# Editing a minibinder against a fungal oxidoreductase

The site on this oxidoreductase from Eurotiomycetidae poses a mixed chemical problem. A strand offers polar backbone groups that need hydrogen-bond partners, while the neighbouring helices present nonpolar side chains. A 65-residue minibinder has to accommodate both.

Target sequence, possibly a single domain of the enzyme: MADSPVWFITGASSGFGTALAEAALKAGNRVIATARNVEKARRELPQIEALGGEWLQLDVTASDVGEKVQRVVQEYGKIDVAINNAGYSLIGAMEDMRYFC

Starting binder: MVKKNFVYVEYIKPDDDGKFYNLKITIFRKGKEPIELPARVSKKAKEDYQELADLIEEIIKELNQ

Predicted structure:
Amino acid sequence: MADSPVWFITGASSGFGTALAEAALKAGNRVIATARNVEKARRELPQIEALGGEWLQLDVTASDVGEKVQRVVQEYGKIDVAINNAGYSLIGAMEDMRYFC
Amino acid sequence: MVKKNFVYVEYIKPDDDGKFYNLKITIFRKGKEPIELPARVSKKAKEDYQELADLIEEIIKELNQ
């Protein structure tokens, strides 16, 4: 059954975002963890990839947020859960996702 | 209007004394008004994050059955 939820977590390199990413991964979910500086996040938080998580570079205030969200949908088929730890609203990008079936 | 169900989680600013994250969970349902739920987790209690992740997973699975 390939319907495990797909989680998209902004600001996953610190605080609530890191803790929830770890919990979601341990529960068997797919997690795309974002950070402004992925190289630093991978170095400081090796457990995320060790648990099966994937890092994605994202600045939530940048103009390419919608495109990056769309690429995740294309690669994983969906995003079921969006965690806004970075503080800038993602609602528009989540509403604009296009599912190509 | 959303095209697919999803759960959105964000802070409700800020915690009481730095020991909790206060959260708003918004359940977006295809073709329906969103449902908003408050939640809170202790910053240090690992079990709170596990319980939150499990709850969110159950919501998604229920919505998509």
């Amino acid at each position: 059954m390939a319907d495990s939820p797909v989680w998209f977590i902004t600001g996953a390199s610190s605080g609530f975002g890191t803790a929830l990413a770890e919990a979601a991964l341990k529960a068997g979910n797919r997690v795309i963890a974002t950070a402004r500086n992925v190289e630093k996040a991978r170095r400081e938080l090796p457990q995320i990839e060790a648990l099966g998580g994937e890092w994605l570079q994202l600045d939530v205030t940048a103009s390419d947020v919608g495109e990056k969200v769309q690429r995740v949908v294309q690669e994983y088929g969906k995003i079921d859960v969006a965690i806004n730890n970075a503080g800038y609203s993602l609602i528009g990008a989540m509403e604009d996702m296009r599912y190509f079936c | 209007m959303v095209k697919k169900n999803f759960v959105y989680v964000e802070y409700i600013k800020p915690d009481d004394d730095g020991k909790f994250y206060n959260l708003k969970i918004t359940i977006f349902r295809k073709g329906k008004e969103p449902i908003e739920l408050p939640a809170r987790v202790s910053k240090k209690a690992k079990e709170d994050y596990q319980e939150l992740a499990d709850l969110i997973e159950e919501i998604i699975k229920e919505l998509n059955q």

All structures and outcomes here are computed predictions, untested by experiment.

In the starting model, binder Val7 and Val9, on the first strand, form backbone hydrogen bonds with target Asp80, Ala82 and Asn84. Binder Phe6, Tyr8 and Phe28 together cover target Leu90, Ile91 and Met94. The binder's helix lies across target Trp7, Phe16, Leu20 and Val81.

## Trial 1: Tyr11Phe, Leu52Tyr, Lys61Gln

With Tyr11Phe, Leu52Tyr and Lys61Gln, affinity will probably fall far below that of the starting design. On the binder's first strand, Phe11 rests against target Phe16, Asn84 and Asn85, where tyrosine only grazed the asparagines. In the helix, Tyr52 loses leucine's contacts with target Phe16 and Leu20, and position 61 has no lasting contact either way. The larger Tyr52 may fit poorly, though its effect is not isolated. The edits are dropped.

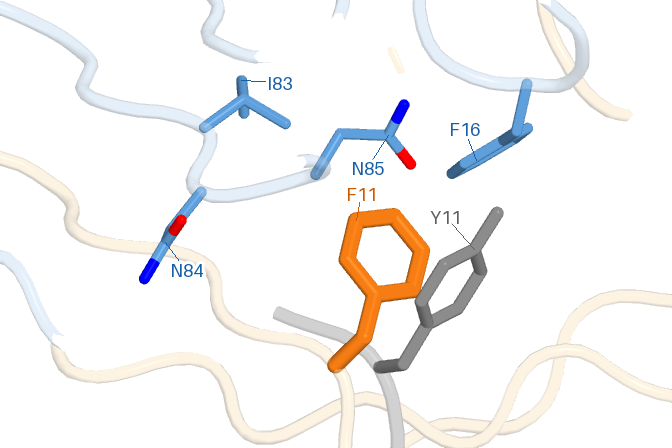
Tyr11Phe beside target Phe16, Ile83, Asn84 and Asn85, with the old side chain gray, the new one orange and target residues blue. Throughout, dashed lines are the polar contacts of just the one model drawn; only those that persist from model to model count as bonds in the text.

## Trial 2: Tyr8His, Val9Ala, Ala53Val

The binder with Tyr8His, Val9Ala and Ala53Val is predicted to underperform the starting design. His8 lacks tyrosine's hydrogen bonds to target Asn84 and the Leu90 backbone. Ala9 keeps the strand pairing but no longer reaches target Ile83. In the helix, Val53 adds target Ala24, and binder Glu57 gains a hydrogen bond to target Asn29. The strand losses plausibly outweigh these gains, and the set is discarded.

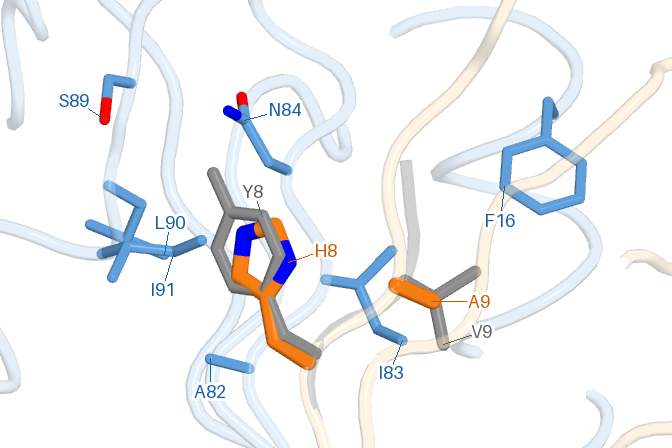
Tyr8His and Val9Ala among target Ala82, Ile83, Asn84, Leu90 and Ile91.

## Trial 3: Val9Phe

In predicted binding, Val9Phe is a large step backward. The ring keeps valine's contacts and also reaches target Leu20 and Val81. However, binder Leu52 loses target Phe16 and Leu20, and binder Tyr21 loses its hydrogen bond to the Phe16 backbone. The added bulk seems to displace its neighbours, so valine stays.

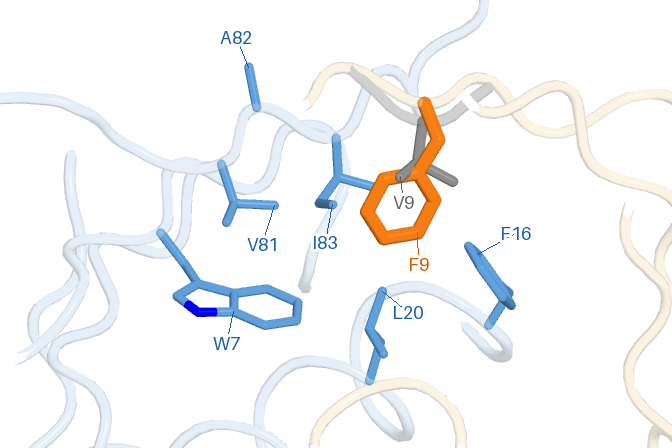
Val9Phe with target Trp7, Phe16, Leu20, Val81 and Ile83.

## Trial 4: Val7Lys, Asp54Phe, Ile56Leu

The sequence containing Val7Lys, Asp54Phe and Ile56Leu is modelled to bind far more loosely. The binder adopts a different pose, and position 7 no longer pairs with target Asp80 and Ala82. In the helix, Phe54 loses aspartate's faint contact with target Ala27, while Leu56 keeps target Trp7 but trades Val81 for Ala23. Disrupted strand pairing is a likely cause, though no single edit can be blamed. None is kept.

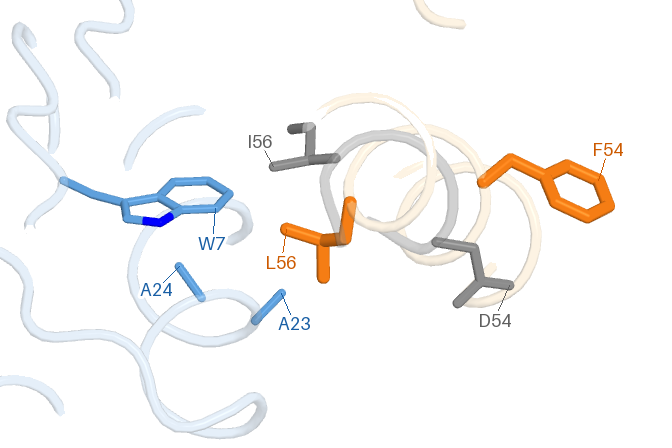
Ile56Leu and Asp54Phe with target Trp7, Ala23 and Ala24, the old binder laid onto the new pose.

## Trial 5: Tyr49Arg

Swapped into the best design so far, Tyr49Arg is expected to impair binding. Tyrosine at this helix position covers target Phe16 and Ala19, whereas arginine puts a positive charge near target Lys26. The binder shifts, and its Leu52 comes away from target Phe16 and Leu20. Charge repulsion and lost nonpolar cover may both contribute. Tyrosine stays.

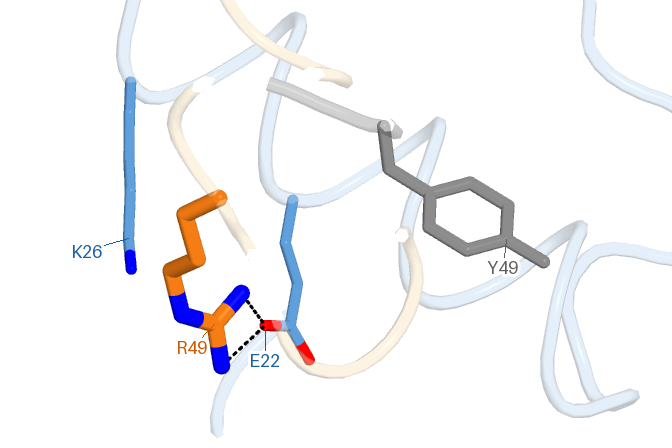
Tyr49Arg with target Glu22 and Lys26, the old binder laid onto the new pose.

## Trial 6: Phe6Tyr, Tyr21Leu, Tyr49Val

With Phe6Tyr, Tyr21Leu and Tyr49Val, predicted affinity decreases. Tyr6 keeps phenylalanine's contacts and adds a hydrogen bond to target Glu95. Leu21, on the second strand, still touches target Phe16 but has no hydroxyl to bond with its backbone. Val49 gains target Leu20 as binder Leu52 loses it. The new contacts apparently fail to repay the losses, and the edits are dropped.

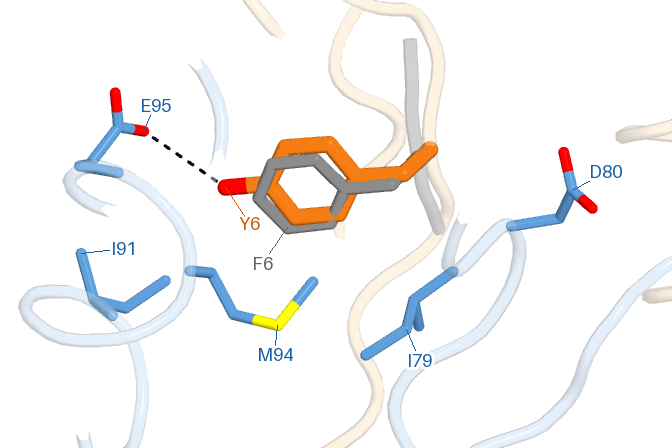
Phe6Tyr with target Ile79, Asp80, Ile91, Met94 and Glu95.

## Trial 7: Tyr21Trp

The binder with Tyr21Trp roughly matches the best design so far in computed binding. Tryptophan gives up the hydrogen bond to the target's Phe16 backbone and spreads over both Gly15 and Phe16. A broader ring may compensate for that bond, which appears dispensable here. Without a clear gain, tyrosine stays.

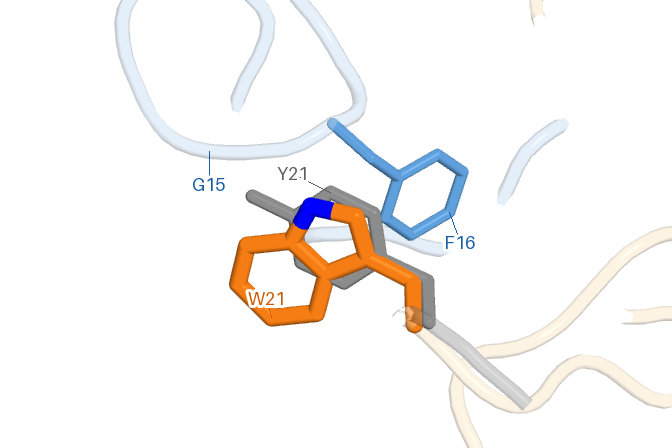
Tyr21Trp beside target Gly15 and Phe16.

## Trial 8: Tyr49Trp, Ile56Tyr, Lys61Asn

For predicted binding, Tyr49Trp with Ile56Tyr and Lys61Asn is a major setback. The binder cannot be placed reliably, so its new contacts are unknown. Previously, binder Tyr49 covered target Phe16 and Ala19, and binder Ile56 met target Trp7 and Val81. Larger rings might crowd this helix face. The set is discarded.

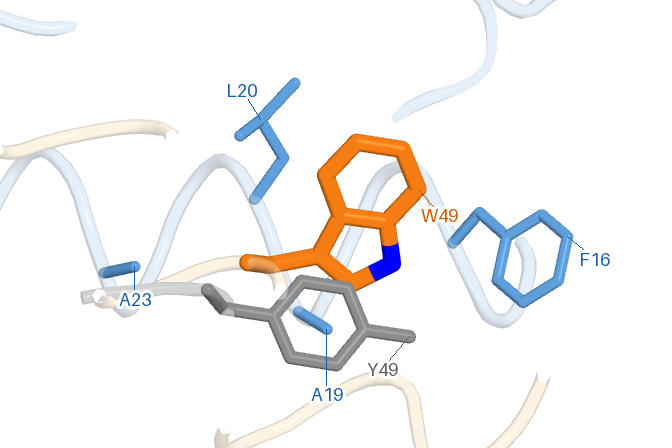
Tyr49Trp with target Phe16, Ala19, Leu20 and Ala23.

## Trial 9: Glu10Gln, Leu23Asp, Gln50Gly

The sequence containing Glu10Gln, Leu23Asp and Gln50Gly is expected to bind much more weakly, and it yields no trustworthy arrangement. Binder Glu10 and Gln50 had only brushed target Asn84 and Ala23, respectively, while Leu23 on the second strand leaned on target Phe16. Burying aspartate beside that ring could be costly, and glycine could weaken the binder's helix. None of the edits is kept.

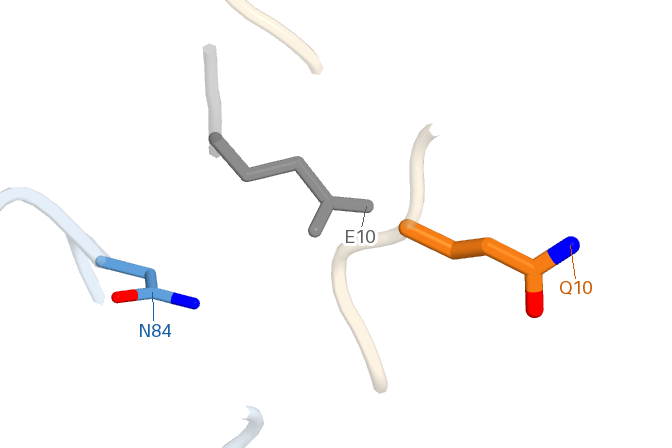
Glu10Gln near target Asn84, the variant laid onto the earlier design's pose.

## Trial 10: Phe6Ala

Introduced alone, Phe6Ala severely impairs modelled binding. The ring on the binder's first strand lay against target Asp80 and Met94. Alanine reaches neither and touches target Phe100 instead. A methyl group probably cannot replace the surface that the ring buries against methionine, so phenylalanine stays.

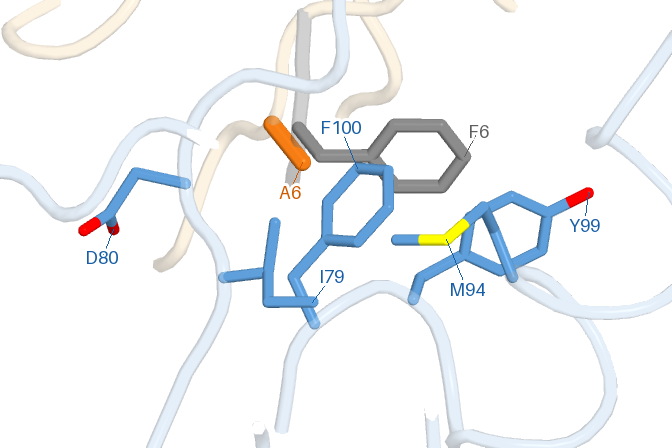
Phe6Ala with target Ile79, Asp80, Met94, Tyr99 and Phe100.

## Trial 11: Tyr8Ser, Tyr11Ala, Phe28Ala

After Tyr8Ser, Tyr11Ala and Phe28Ala, affinity will probably decrease. Ser8 retains only target Ile91 and loses tyrosine's hydrogen bonds. Ala28, on the second strand, no longer reaches target Ile91, while Ala11 stays as peripheral as tyrosine was. Lost aromatic cover is the likeliest explanation, and the edits are dropped.

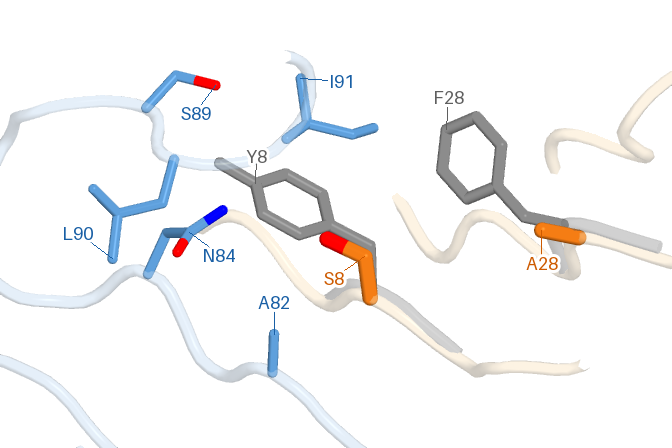
Tyr8Ser and Phe28Ala with target Ala82, Asn84, Leu90 and Ile91.

## Trial 12: Tyr11Pro

The binder with Tyr11Pro is predicted to outbind the best design so far. Like tyrosine, proline only skims target Asn84 and Asn85, and it adds a light touch on target Phe16. The contacts do not explain the gain. Proline's restricted backbone might steady this end of the strand. Pro11 is carried forward.

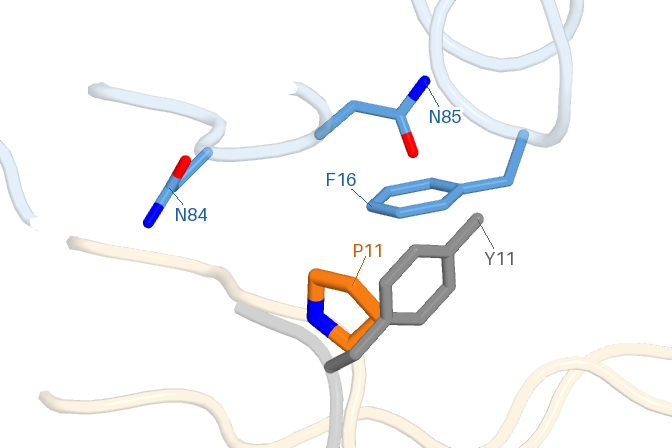
Tyr11Pro near target Phe16, Asn84 and Asn85.

## Trial 13: Met1Gln, Lys4Tyr, Ala53Val

In computed binding, Met1Gln, Lys4Tyr and Ala53Val together improve on the Pro11 design. Position 1 makes no stable contact before or after. In the binder's opening loop, Lys4 only grazed target Gly77, Lys78 and Arg98, whereas Tyr4 lies against target Met97 and Tyr99 and hydrogen-bonds to the Met94 backbone.

Binder Val53 keeps target Trp7 and Ala23 and adds Ala24, and binder Glu57 bonds to target Asn29. These additions also appear in the unfavorable trial 2, so they do not guarantee a gain. Either loop or helix could be responsible, and all three edits are carried forward.

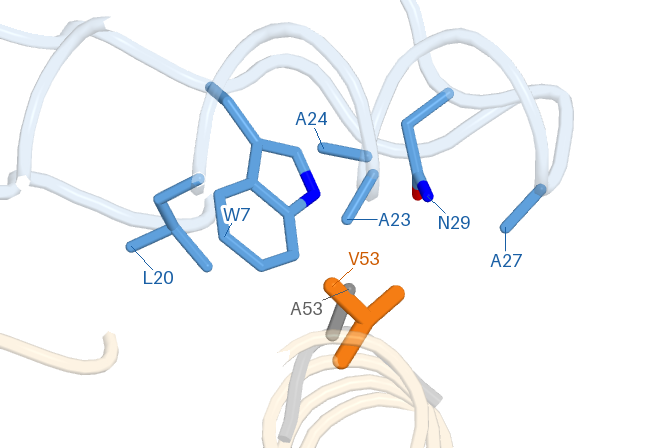
Ala53Val with target Trp7, Ala23, Ala24 and Asn29.

## Trial 14: Leu52Arg, Ile56Thr, Ile60His

The sequence containing Leu52Arg, Ile56Thr and Ile60His is predicted to bind far more loosely than the best design so far. No dependable placement emerges. The original helix residues covered target Trp7, Phe16, Leu20, Asp80 and Val81, a mostly nonpolar surface that probably suits charged or polar replacements poorly. The set is discarded.

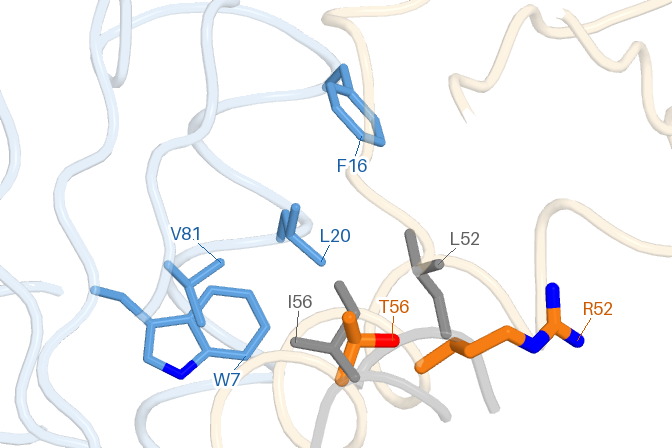
Leu52Arg and Ile56Thr with target Trp7, Phe16, Leu20 and Val81, the variant laid onto the earlier design's pose.

## Trial 15: Val9Thr

Placed in the best design so far, Val9Thr sharply impairs predicted binding. Threonine retains the backbone bonds to target Ala82 and Asn84 and the contact with Ile83, but the binder shifts and its Tyr49 loses target Leu20. These changes hardly explain so large a drop. Threonine is close to valine in shape, which suggests a penalty for burying its hydroxyl. Valine stays.

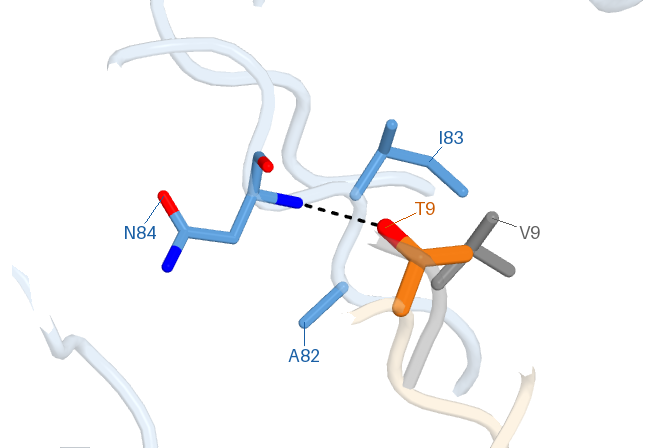
Val9Thr beside target Ala82, Ile83 and Asn84.

## Trial 16: Glu10Asp

With Glu10Asp, affinity will probably stay about level with the best design so far. Glutamate on the first strand rests against target Asn84, and the shorter aspartate hydrogen-bonds to it instead. The interactions seem to be of similar worth, and glutamate stays.

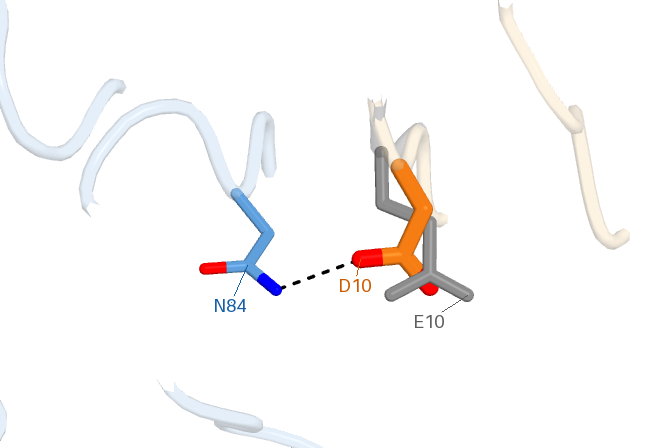
Glu10Asp beside target Asn84.

## The design with Met1Gln, Lys4Tyr, Tyr11Pro and Ala53Val

The best design overall comes from trial 13. It is predicted to bind better than the start, and its interface is modelled with confidence.

Final binder: QVKYNFVYVEPIKPDDDGKFYNLKITIFRKGKEPIELPARVSKKAKEDYQELVDLIEEIIKELNQ

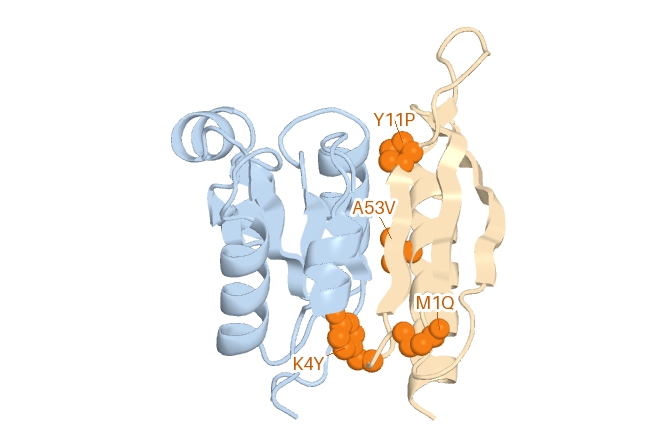
The whole final complex, with the target pale blue, the binder pale orange and side chains that differ from the start as orange spheres.

## What this target wants

The predictions favor a binder strand paired with target Asp80, Ala82 and Asn84 through Val7 and Val9. Binder position 9 appears to need a compact, nonpolar side chain, since phenylalanine and threonine each cost heavily. A ring at position 6, against target Met94, is strongly favored over alanine. Binder Tyr8 and Phe28 also seem useful around target Ile91, though that evidence comes from combined edits.

On the binder's helix, the models favor Tyr49 and the aliphatic Leu52, Ile56 and Ile60 over the target's nonpolar patch. Elsewhere, binder Pro11 helps on its own, while Tyr4 and Val53 are supported only as a set with Gln1. Position 21 accepts tyrosine or tryptophan, and position 10 either acidic residue.

The predictions argue against positive charge near target Lys26, charged groups against target Phe16, and extra bulk where the binder already fits closely. An added contact is worth little if it costs neighbouring residues theirs.